# Side-chain swaps in a nanobody against a helix-turn-helix DNA binding domain protein

The target was a helix-turn-helix DNA binding domain protein, modelled with this sequence: MAPTDDAPRHPSVQHTLELLSSSDELLAKYLAGVPFSGQEQVVRSVNYTAQEVAQHLSDGPELAAGLRKLLEARDCFERQAQIDADG

The starting nanobody, numbered sequentially rather than by an antibody scheme, was: QWQLVESGGGLVQAGGSLRLSCTASGFISSIRIMGWYRQTAGNEREWVAFILRSGRILYADSVEGRFTISRDNAKNTVYLQMNSLKPEDTAVYYCAAYAQNPWTGSERFYWGQGTPVTVSS

Here is the predicted structure of the unmutated complex.
């Protein structure tokens, strides 16, 4: 059975989706029309992908694991962006 | 319902100062962002400044260094101190809040009525 927007999500899925949401600062920049940096675009893209994927998949161990891996990937991309800024 | 009420606009000479106020009342518990837009006799409102619930502040490049946004949480009031005003700052200034609608759960902007500011040369 496909998930609906009204159904509660399993806590492990819900918690990871909350970590993969846009911050108030990114939202404010979007609403203001302020351009995103490359790093901000990366973060936004990963967060959007997580929300989109969750809309189309039911809760279960594979979804929870996939979302956790997306969060880990976002952390790596942020570290690469810091390396680029230092270099 | 809840509403945003602006005050403080008026006529001022270039180089002068004005302070705008915006008080939020009603259902305002979900406000993420408050701030100011302005609109000239054109089509689109231009963003001026935001203050986030964390206290983080953002300014448009055209006003940074001249305008200061601040907030008094006890009064649910946001201020825009406008210094070193130029004729190009002439506009209707709108208070805005980005908040969740308590009935639908949707987030959107809520707008004040606008307060006119005229800067003469």
């Amino acid at each position: 059975m496909a998930p609906t927007d009204d159904a509660p999500r399993h806590p492990s899925v819900q918690h990871t989706l909350e970590l993969l949401s846009s911050s108030d600062e990114l939202l404010a920049k979007y609403l203001a029309g302020v351009p995103f940096s490359g790093q901000e675009q990366v973060v936004r893209s990963v967060n959007y992908t997580a929300q989109e994927v969750a809309q189309h998949l039911s809760d279960g161990p594979e979804l929870a694991a996939g979302l956790r891996k997306l969060l880990e990937a976002r952390d790596c991309f942020e570290r690469q962006a810091q390396i680029d800024a230092d270099g | 319902q809840w509403q945003l009420v602006e005050s403080g606009g008026g006529l001022v000479q270039a180089g002068g100062s004005l302070r705008l106020s915006c008080t939020a009342s009603g259902f305002i518990s979900s406000i993420r962002i408050m701030g100011w837009y302005r609109q000239t006799a054109g089509n689109e409102r231009e963003w001026v400044a935001f203050i986030l619930r964390s206290g983080r502040i953002l300014y448009a490049d055209s006003v940074e260094g001249r305008f200061t946004i601040s907030r008094d949480n006890a009064k649910n009031t946001v201020y825009l101190q406008m210094n070193s005003l130029k004729p190009e700052d002439t506009a209707v200034y709108y208070c805005a809040a980005y908040a969740q609608n308590p009935w639908t759960g949707s987030e959107r902007f809520y707008w004040g009525q606008g307060t006119p500011v005229t800067v003469s040369s």

All structures and outcomes here were computed, so the rankings reflect predictions and not measured affinities.

## Proline 102 to arginine

Swapping proline 102 to arginine in the nanobody's CDR3 gave a candidate that ranked higher than the start. The proline had made no lasting contact, and the arginine only grazed the target's Gln14, so the contacts did not explain the gain. This candidate became the template, the best design so far and the basis for the next swap.

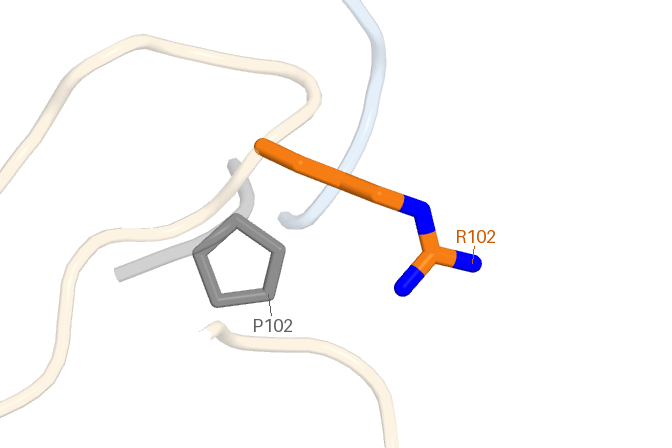
Proline 102 to arginine, with the old binder overlaid on the new pose (old side chain gray, new orange); target residues, blue in close-ups, are too distant to draw. Here and below, any dashes link polar atoms that lie close in one sampled model; the text goes by what most predictions agree on, which may be fewer bonds.

## Glycine 105 to phenylalanine

Changing glycine 105 to phenylalanine in CDR3 left the ranking about where it was. The glycine backbone had hydrogen-bonded to the target's Gln51, whereas the phenylalanine lay against target Leu17, Glu18, Ser21 and Gln51. That bond disappeared, as did those from the nanobody's Arg32 and Glu107 to target Ser21. Added packing may have offset lost hydrogen bonding, and the template kept its glycine.

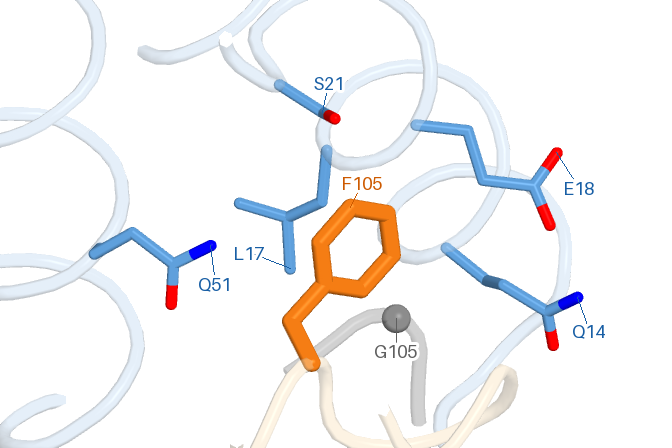
Glycine 105 to phenylalanine, with target Gln14, Leu17, Glu18, Ser21 and Gln51.

## Threonine 104 to glycine

The calculation was indifferent to swapping threonine 104 to glycine in CDR3. Threonine had rested on the target's Asp6 and Arg9; in a shifted pose, glycine merely brushed target Gln14 and Glu18. A new hydrogen bond from the nanobody's Tyr110 to target Asp5 perhaps compensated. The swap was not kept.

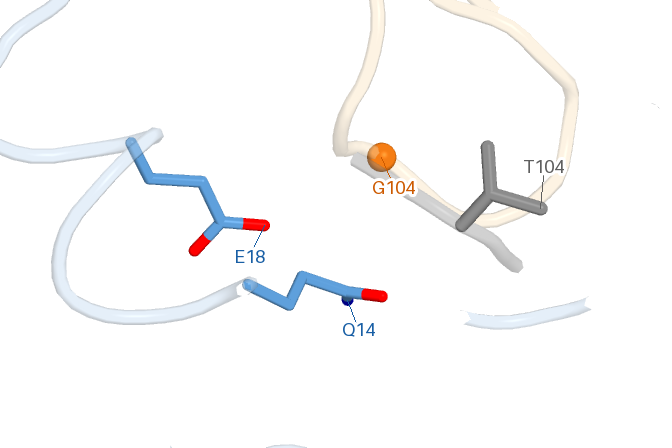
Threonine 104 to glycine near target Gln14 and Glu18, with the old binder overlaid on the new pose.

## Isoleucine 28 to threonine

In CDR1, the swap of isoleucine 28 to threonine ranked about level with the template and was set aside. A glancing contact with the target's Asp6 vanished. The nanobody's Arg32 gained packing against target Leu27, while it and Glu107 lost their hydrogen bonds to target Ser21. The isoleucine apparently contributed little.

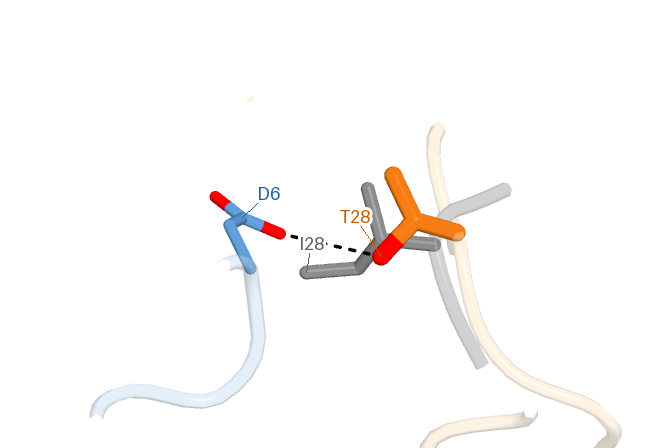
Isoleucine 28 to threonine, beside target Asp6.

## Phenylalanine 50 to glycine

Cutting phenylalanine 50 to glycine in CDR2 was neither favored nor disfavored. The ring had covered the target's Leu31 and Ala32, on a helix, and glycine made no stable contact. The pose moved, and the nanobody's Ile33 and Tyr37 closed onto target Leu31 while its Tyr98 let go. Nanobody Arg32 traded packing on target Asp24 for Leu27, and nanobody Thr104 left target Arg9. Neighboring side chains seemed able to cover for the missing ring, but the template retained it.

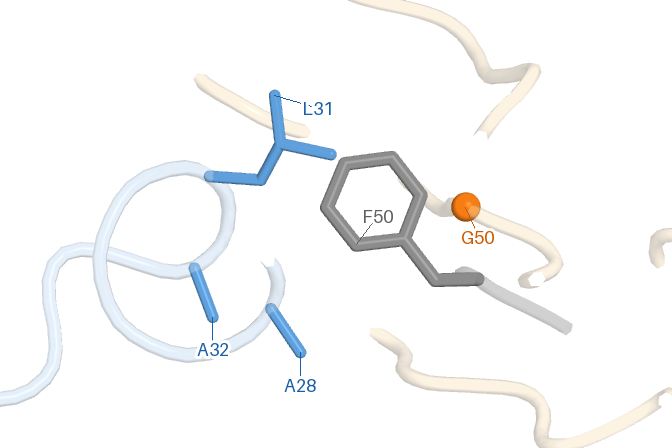
Phenylalanine 50 to glycine, facing target Ala28, Leu31 and Ala32.

## Tryptophan 103 to valine

The candidate changing tryptophan 103 to valine in CDR3 ranked much like the template, which stayed in place. A main-chain hydrogen bond with the backbone of the target's Arg9 was lost, and valine found no regular partner. In the altered pose, nanobody Thr104 also left Arg9, and Arg32 and Glu107 lost their bonds to target Ser21, while framework Trp47 reached target Val34. The contacts did not show why these losses cost so little.

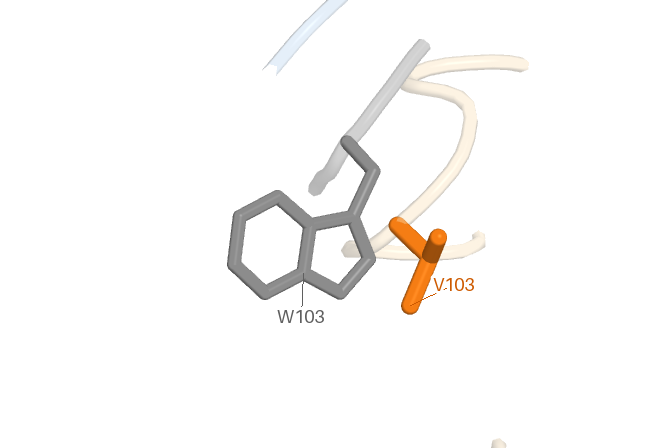
Tryptophan 103 to valine, with the old binder overlaid on the new pose and no target residue close enough to draw.

## Asparagine 101 to histidine

Swapping asparagine 101 to histidine in CDR3 was predicted to impair binding. Asparagine had hydrogen-bonded to the target's Asp6, but the histidine candidate could not be placed reliably on the target. The larger ring may not have fitted where the amide did, although no dependable structure supported that reading. Asparagine stayed.

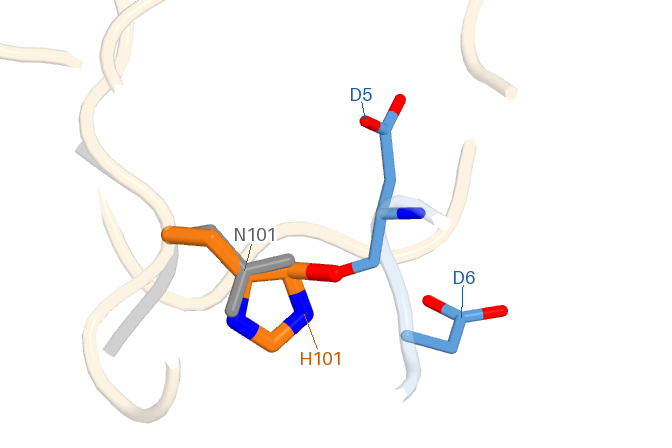
Asparagine 101 to histidine, with target Asp5 and Asp6.

## Phenylalanine 50 to tryptophan

The calculation disfavored enlarging phenylalanine 50 to tryptophan, and the swap was dropped. Phenylalanine had sat against the target's Leu31 and Ala32; with tryptophan, the arrangement of the complex became uncertain. Since glycine had been tolerated, this CDR2 position seemed more sensitive to extra bulk against the helix than to an empty space.

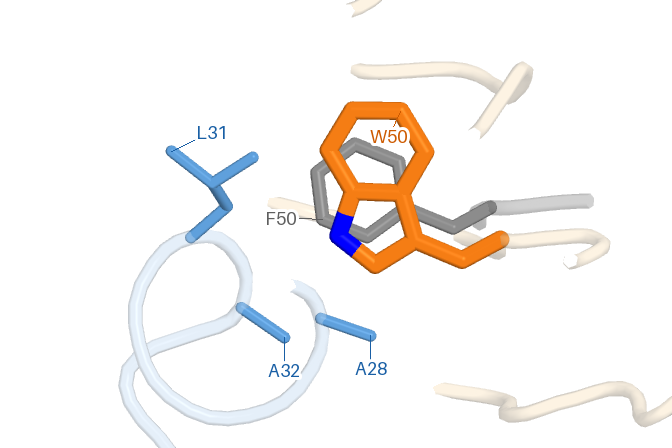
Phenylalanine 50 to tryptophan, facing target Ala28, Leu31 and Ala32.

## Threonine 104 to tryptophan

A swap of threonine 104 to tryptophan ranked lower and was discarded. The indole kept threonine's contact with the target's Arg9 but exchanged target Asp6 for Pro3. Glycine had cost nothing evident here, so a bulky ring may simply have been awkward beside the target's largely polar N-terminal stretch.

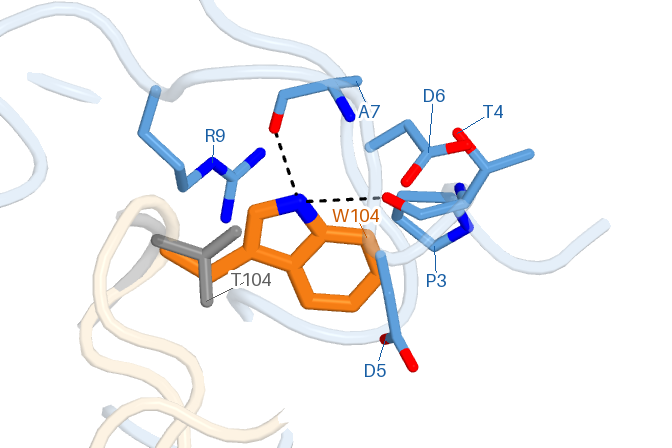
Threonine 104 to tryptophan, with target Pro3 through Ala7 and Arg9.

## Tyrosine 98 to leucine

Changing tyrosine 98 to leucine in CDR3 was predicted to improve binding greatly. Both side chains touched the target's Leu27 and Leu31, but the pose shifted. The nanobody's Arg102 now met target Pro8, and its Trp103 backbone hydrogen-bonded to target Arg9 and to the main chain of target Ala7, although nanobody Thr104 lost its packing on Arg9. A compact aliphatic side chain probably nested better against the target's leucines and let the rest of the loop resettle. This candidate became the template.

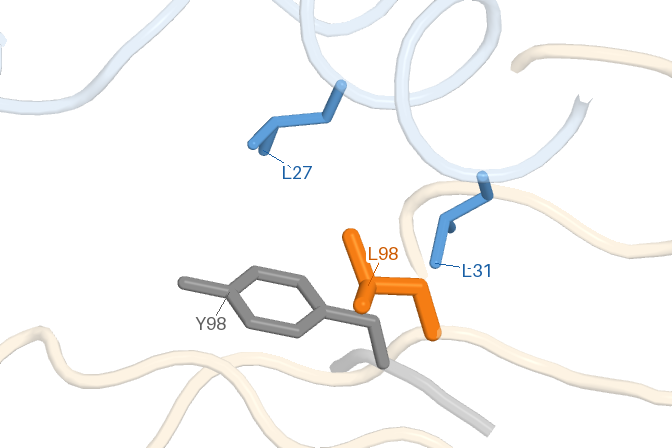
Tyrosine 98 to leucine, against target Leu27 and Leu31.

## Arginine 32 to asparagine

The CDR1 swap of arginine 32 to asparagine ranked lower than the new template. Arginine had packed against the target's Asp24, formed a salt bridge with it, and hydrogen-bonded to target Ser21 and the Ser22 backbone. Asparagine still touched and hydrogen-bonded to Asp24, but lacked the charge and reach for the rest, a likely cause of the decline. Elsewhere the changes were mixed: nanobody Thr104 and Ser106 gained bonds to target Asp5, for example, while nanobody Leu98 left target Leu27. Arginine was retained.

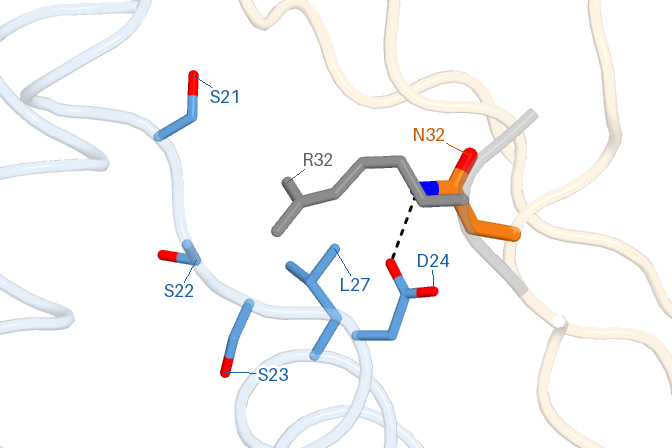
Arginine 32 to asparagine, with target Ser21, Ser22, Ser23, Asp24 and Leu27.

## Tryptophan 103 to aspartate

Swapping tryptophan 103 to aspartate was strongly disfavored, and the template was unchanged. Here the tryptophan had lain along the target's Pro3, Ala7, Pro8 and Arg9, with backbone hydrogen bonds to Ala7 and Arg9. Aspartate held none of these, the pose moved, and the losses spread to nanobody Ile28, Arg32 and Leu98. A short carboxylate was presumably a poor substitute for an indole against prolines. Valine had been tolerated before this packing formed, so the contrast could have reflected the template as well as the chemistry.

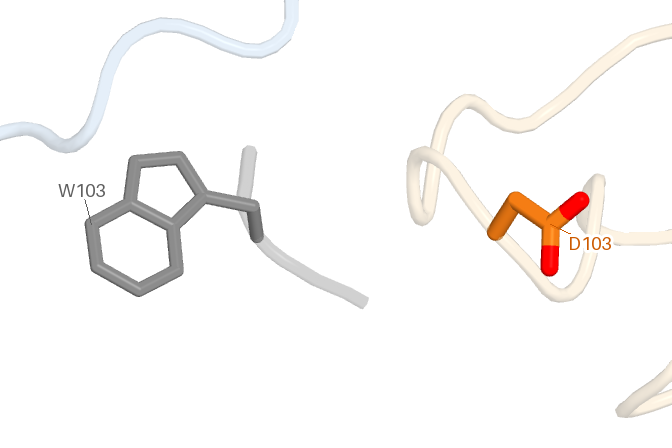
Tryptophan 103 to aspartate, with the old binder overlaid on the new pose and no target residue near enough to show.

## Serine 106 to isoleucine

The calculation favored changing serine 106 to isoleucine in CDR3. Serine had touched the target's Gln51, whereas isoleucine, in an adjusted pose, leaned on Gln55 a helical turn away. The backbones of nanobody Arg102 and Trp103 gained hydrogen bonds to target Gln14 and the Arg9 main chain, respectively, and nanobody Thr104 returned to Arg9. Some packing was given up, including that of nanobody Leu98 on target Leu31. The larger, branched side chain may have seated the loop better for backbone bonding, and this candidate became the template.

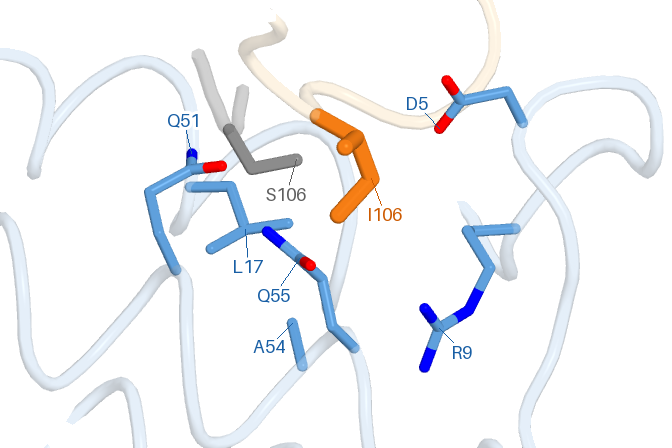
Serine 106 to isoleucine, with the old binder overlaid on the new pose and target residues including Gln51, Ala54 and Gln55.

## Glycine 105 to phenylalanine, beside Ile106

On this template, glycine 105 to phenylalanine ranked lower and was not adopted. The ring contacted the target's Gln14 and Glu18, and the backbone bond to target Gln51 survived. However, nanobody Arg102 and Trp103 lost their new backbone bonds to target Gln14 and Arg9. A swap that had been neutral earlier thus seemed to disturb the reseated loop.

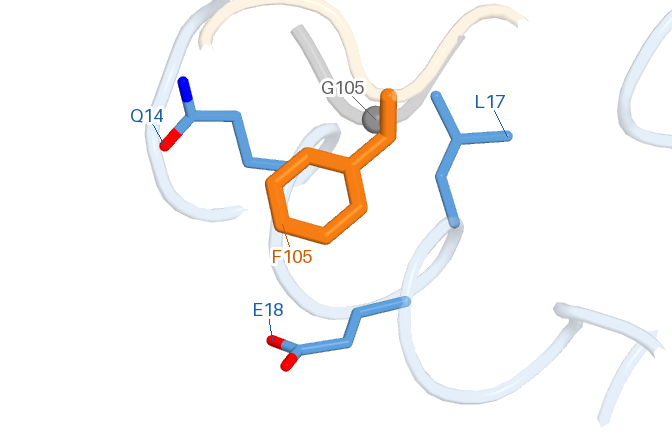
Glycine 105 to phenylalanine, with target Gln14, Leu17 and Glu18.

## Glutamate 107 to threonine

Shortening glutamate 107 to threonine in CDR3 was predicted to impair binding severely. Glutamate had hydrogen-bonded to the target's Ser21 while lying against target Gln51 and bonding to it through the backbone. Threonine kept only the backbone bond, and nanobody Gly105 lost its own bond to Gln51. The long side chain probably tied these parts of the site together, and it stayed in the template.

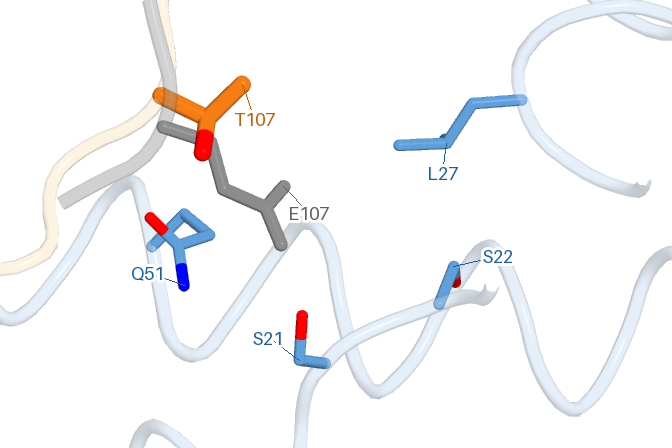
Glutamate 107 to threonine, with target Ser21, Ser22, Leu27 and Gln51.

## Leucine 98 to tryptophan

The candidate with leucine 98 changed to tryptophan ranked far lower, so leucine remained. Tryptophan touched the target's Leu27 and Leu31, where leucine now touched only Leu27, and nanobody Ile106 gained contact with target Ala54. The contacts alone did not explain the fall. Together with the tyrosine result, it suggested that large aromatic rings fitted poorly here.

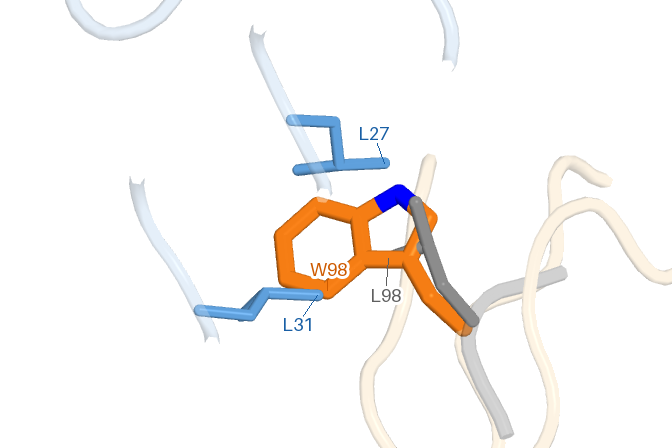
Leucine 98 to tryptophan, against target Leu27 and Leu31.

## Arginine 102 to proline

Reverting arginine 102 to proline made no appreciable difference to the ranking. Either residue hydrogen-bonded to the target's Gln14 through its backbone, and with proline the nanobody's Leu98 and Ile106 picked up target Leu31 and Ala54, respectively. Whatever arginine had offered at the start appeared dispensable by now, though the template kept it.

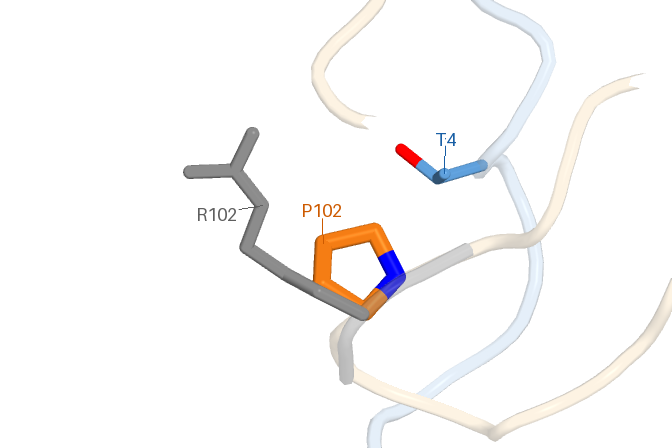
Arginine 102 to proline, near target Thr4.

## Tyrosine 110 to histidine

Predicted binding was essentially unchanged by swapping tyrosine 110 to histidine in CDR3. Neither ring engaged the target consistently, which probably explained the indifference. Nanobody Ile106 gained contact with target Ala54, but the swap was not carried forward.

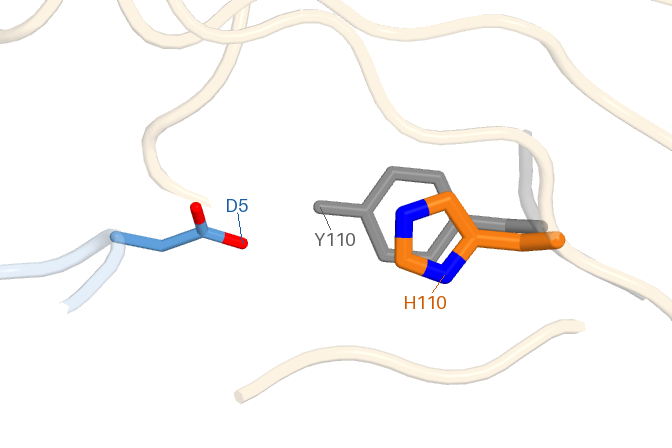
Tyrosine 110 to histidine, near target Asp5.

## Arginine 32 to leucine

The calculation heavily disfavored changing arginine 32 to leucine, and the template stood. No trustworthy placement of the nanobody emerged. A leucine side chain could supply neither the salt bridge to the target's Asp24 nor the hydrogen bonds to target Ser21 and Ser22. Together with the asparagine result, this pointed to a preference for a long, positively charged donor.

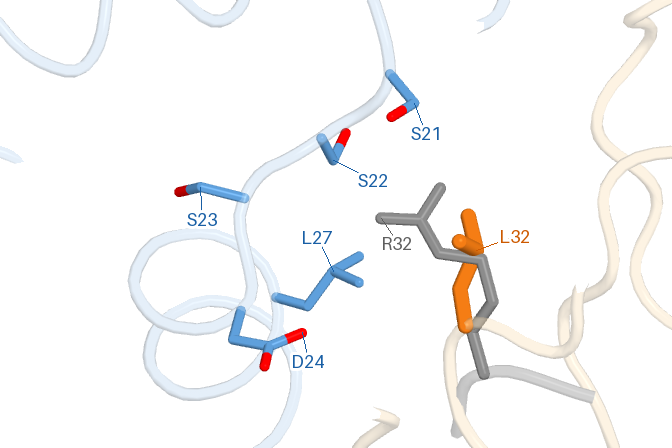
Arginine 32 to leucine, with target Ser21, Ser22, Ser23, Asp24 and Leu27.

## The final design

The best design combined proline 102 to arginine, tyrosine 98 to leucine and serine 106 to isoleucine. It ranked far higher than the start, and its interface was predicted with confidence.

Its sequence was: QWQLVESGGGLVQAGGSLRLSCTASGFISSIRIMGWYRQTAGNEREWVAFILRSGRILYADSVEGRFTISRDNAKNTVYLQMNSLKPEDTAVYYCAALAQNRWTGIERFYWGQGTPVTVSS

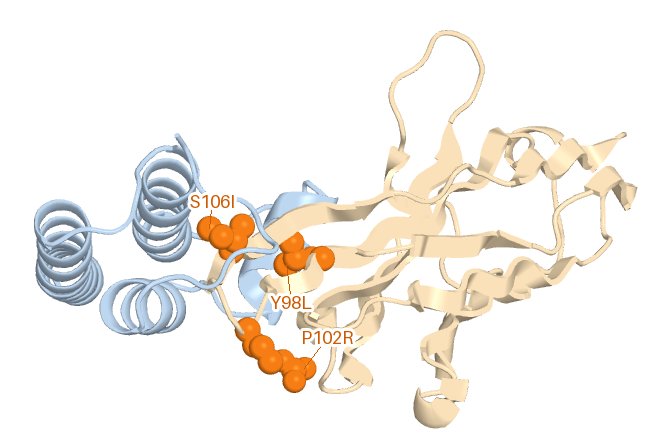
The whole final complex, with the target pale blue, the nanobody pale orange and side chains that differ from the start as orange spheres.

## What the predictions favored against this target

The predictions favored long, charged side chains at the nanobody's polar anchors: Arg32 for target Asp24, Ser21 and Ser22, and Glu107 for target Ser21 and Gln51. Nanobody Arg53, Arg56 and Arg108 formed further salt bridges to target Asp24, Glu25 and Asp5, respectively, but were never varied.

The target's hydrophobic patch of Leu27, Ala28, Leu31 and Ala32 was covered by nanobody Ile33, Trp47, Phe50, Leu52, Leu98 and Phe109. Fit appeared to matter more than size, with leucine strongly preferred to tyrosine or tryptophan at 98. Further along CDR3, the calculation favored isoleucine over serine at 106, against target Gln55, in a loop whose backbone bonded to target Arg9, Gln14 and Gln51.

The predictions argued against shorter, uncharged residues at nanobody positions 32 and 107, tryptophan at 50, 98 or 104, histidine at 101, aspartate at 103 and, once the loop had resettled, phenylalanine at 105. Extra contact did not reliably raise a candidate's rank, and a swap's effect on one template did not always hold on another.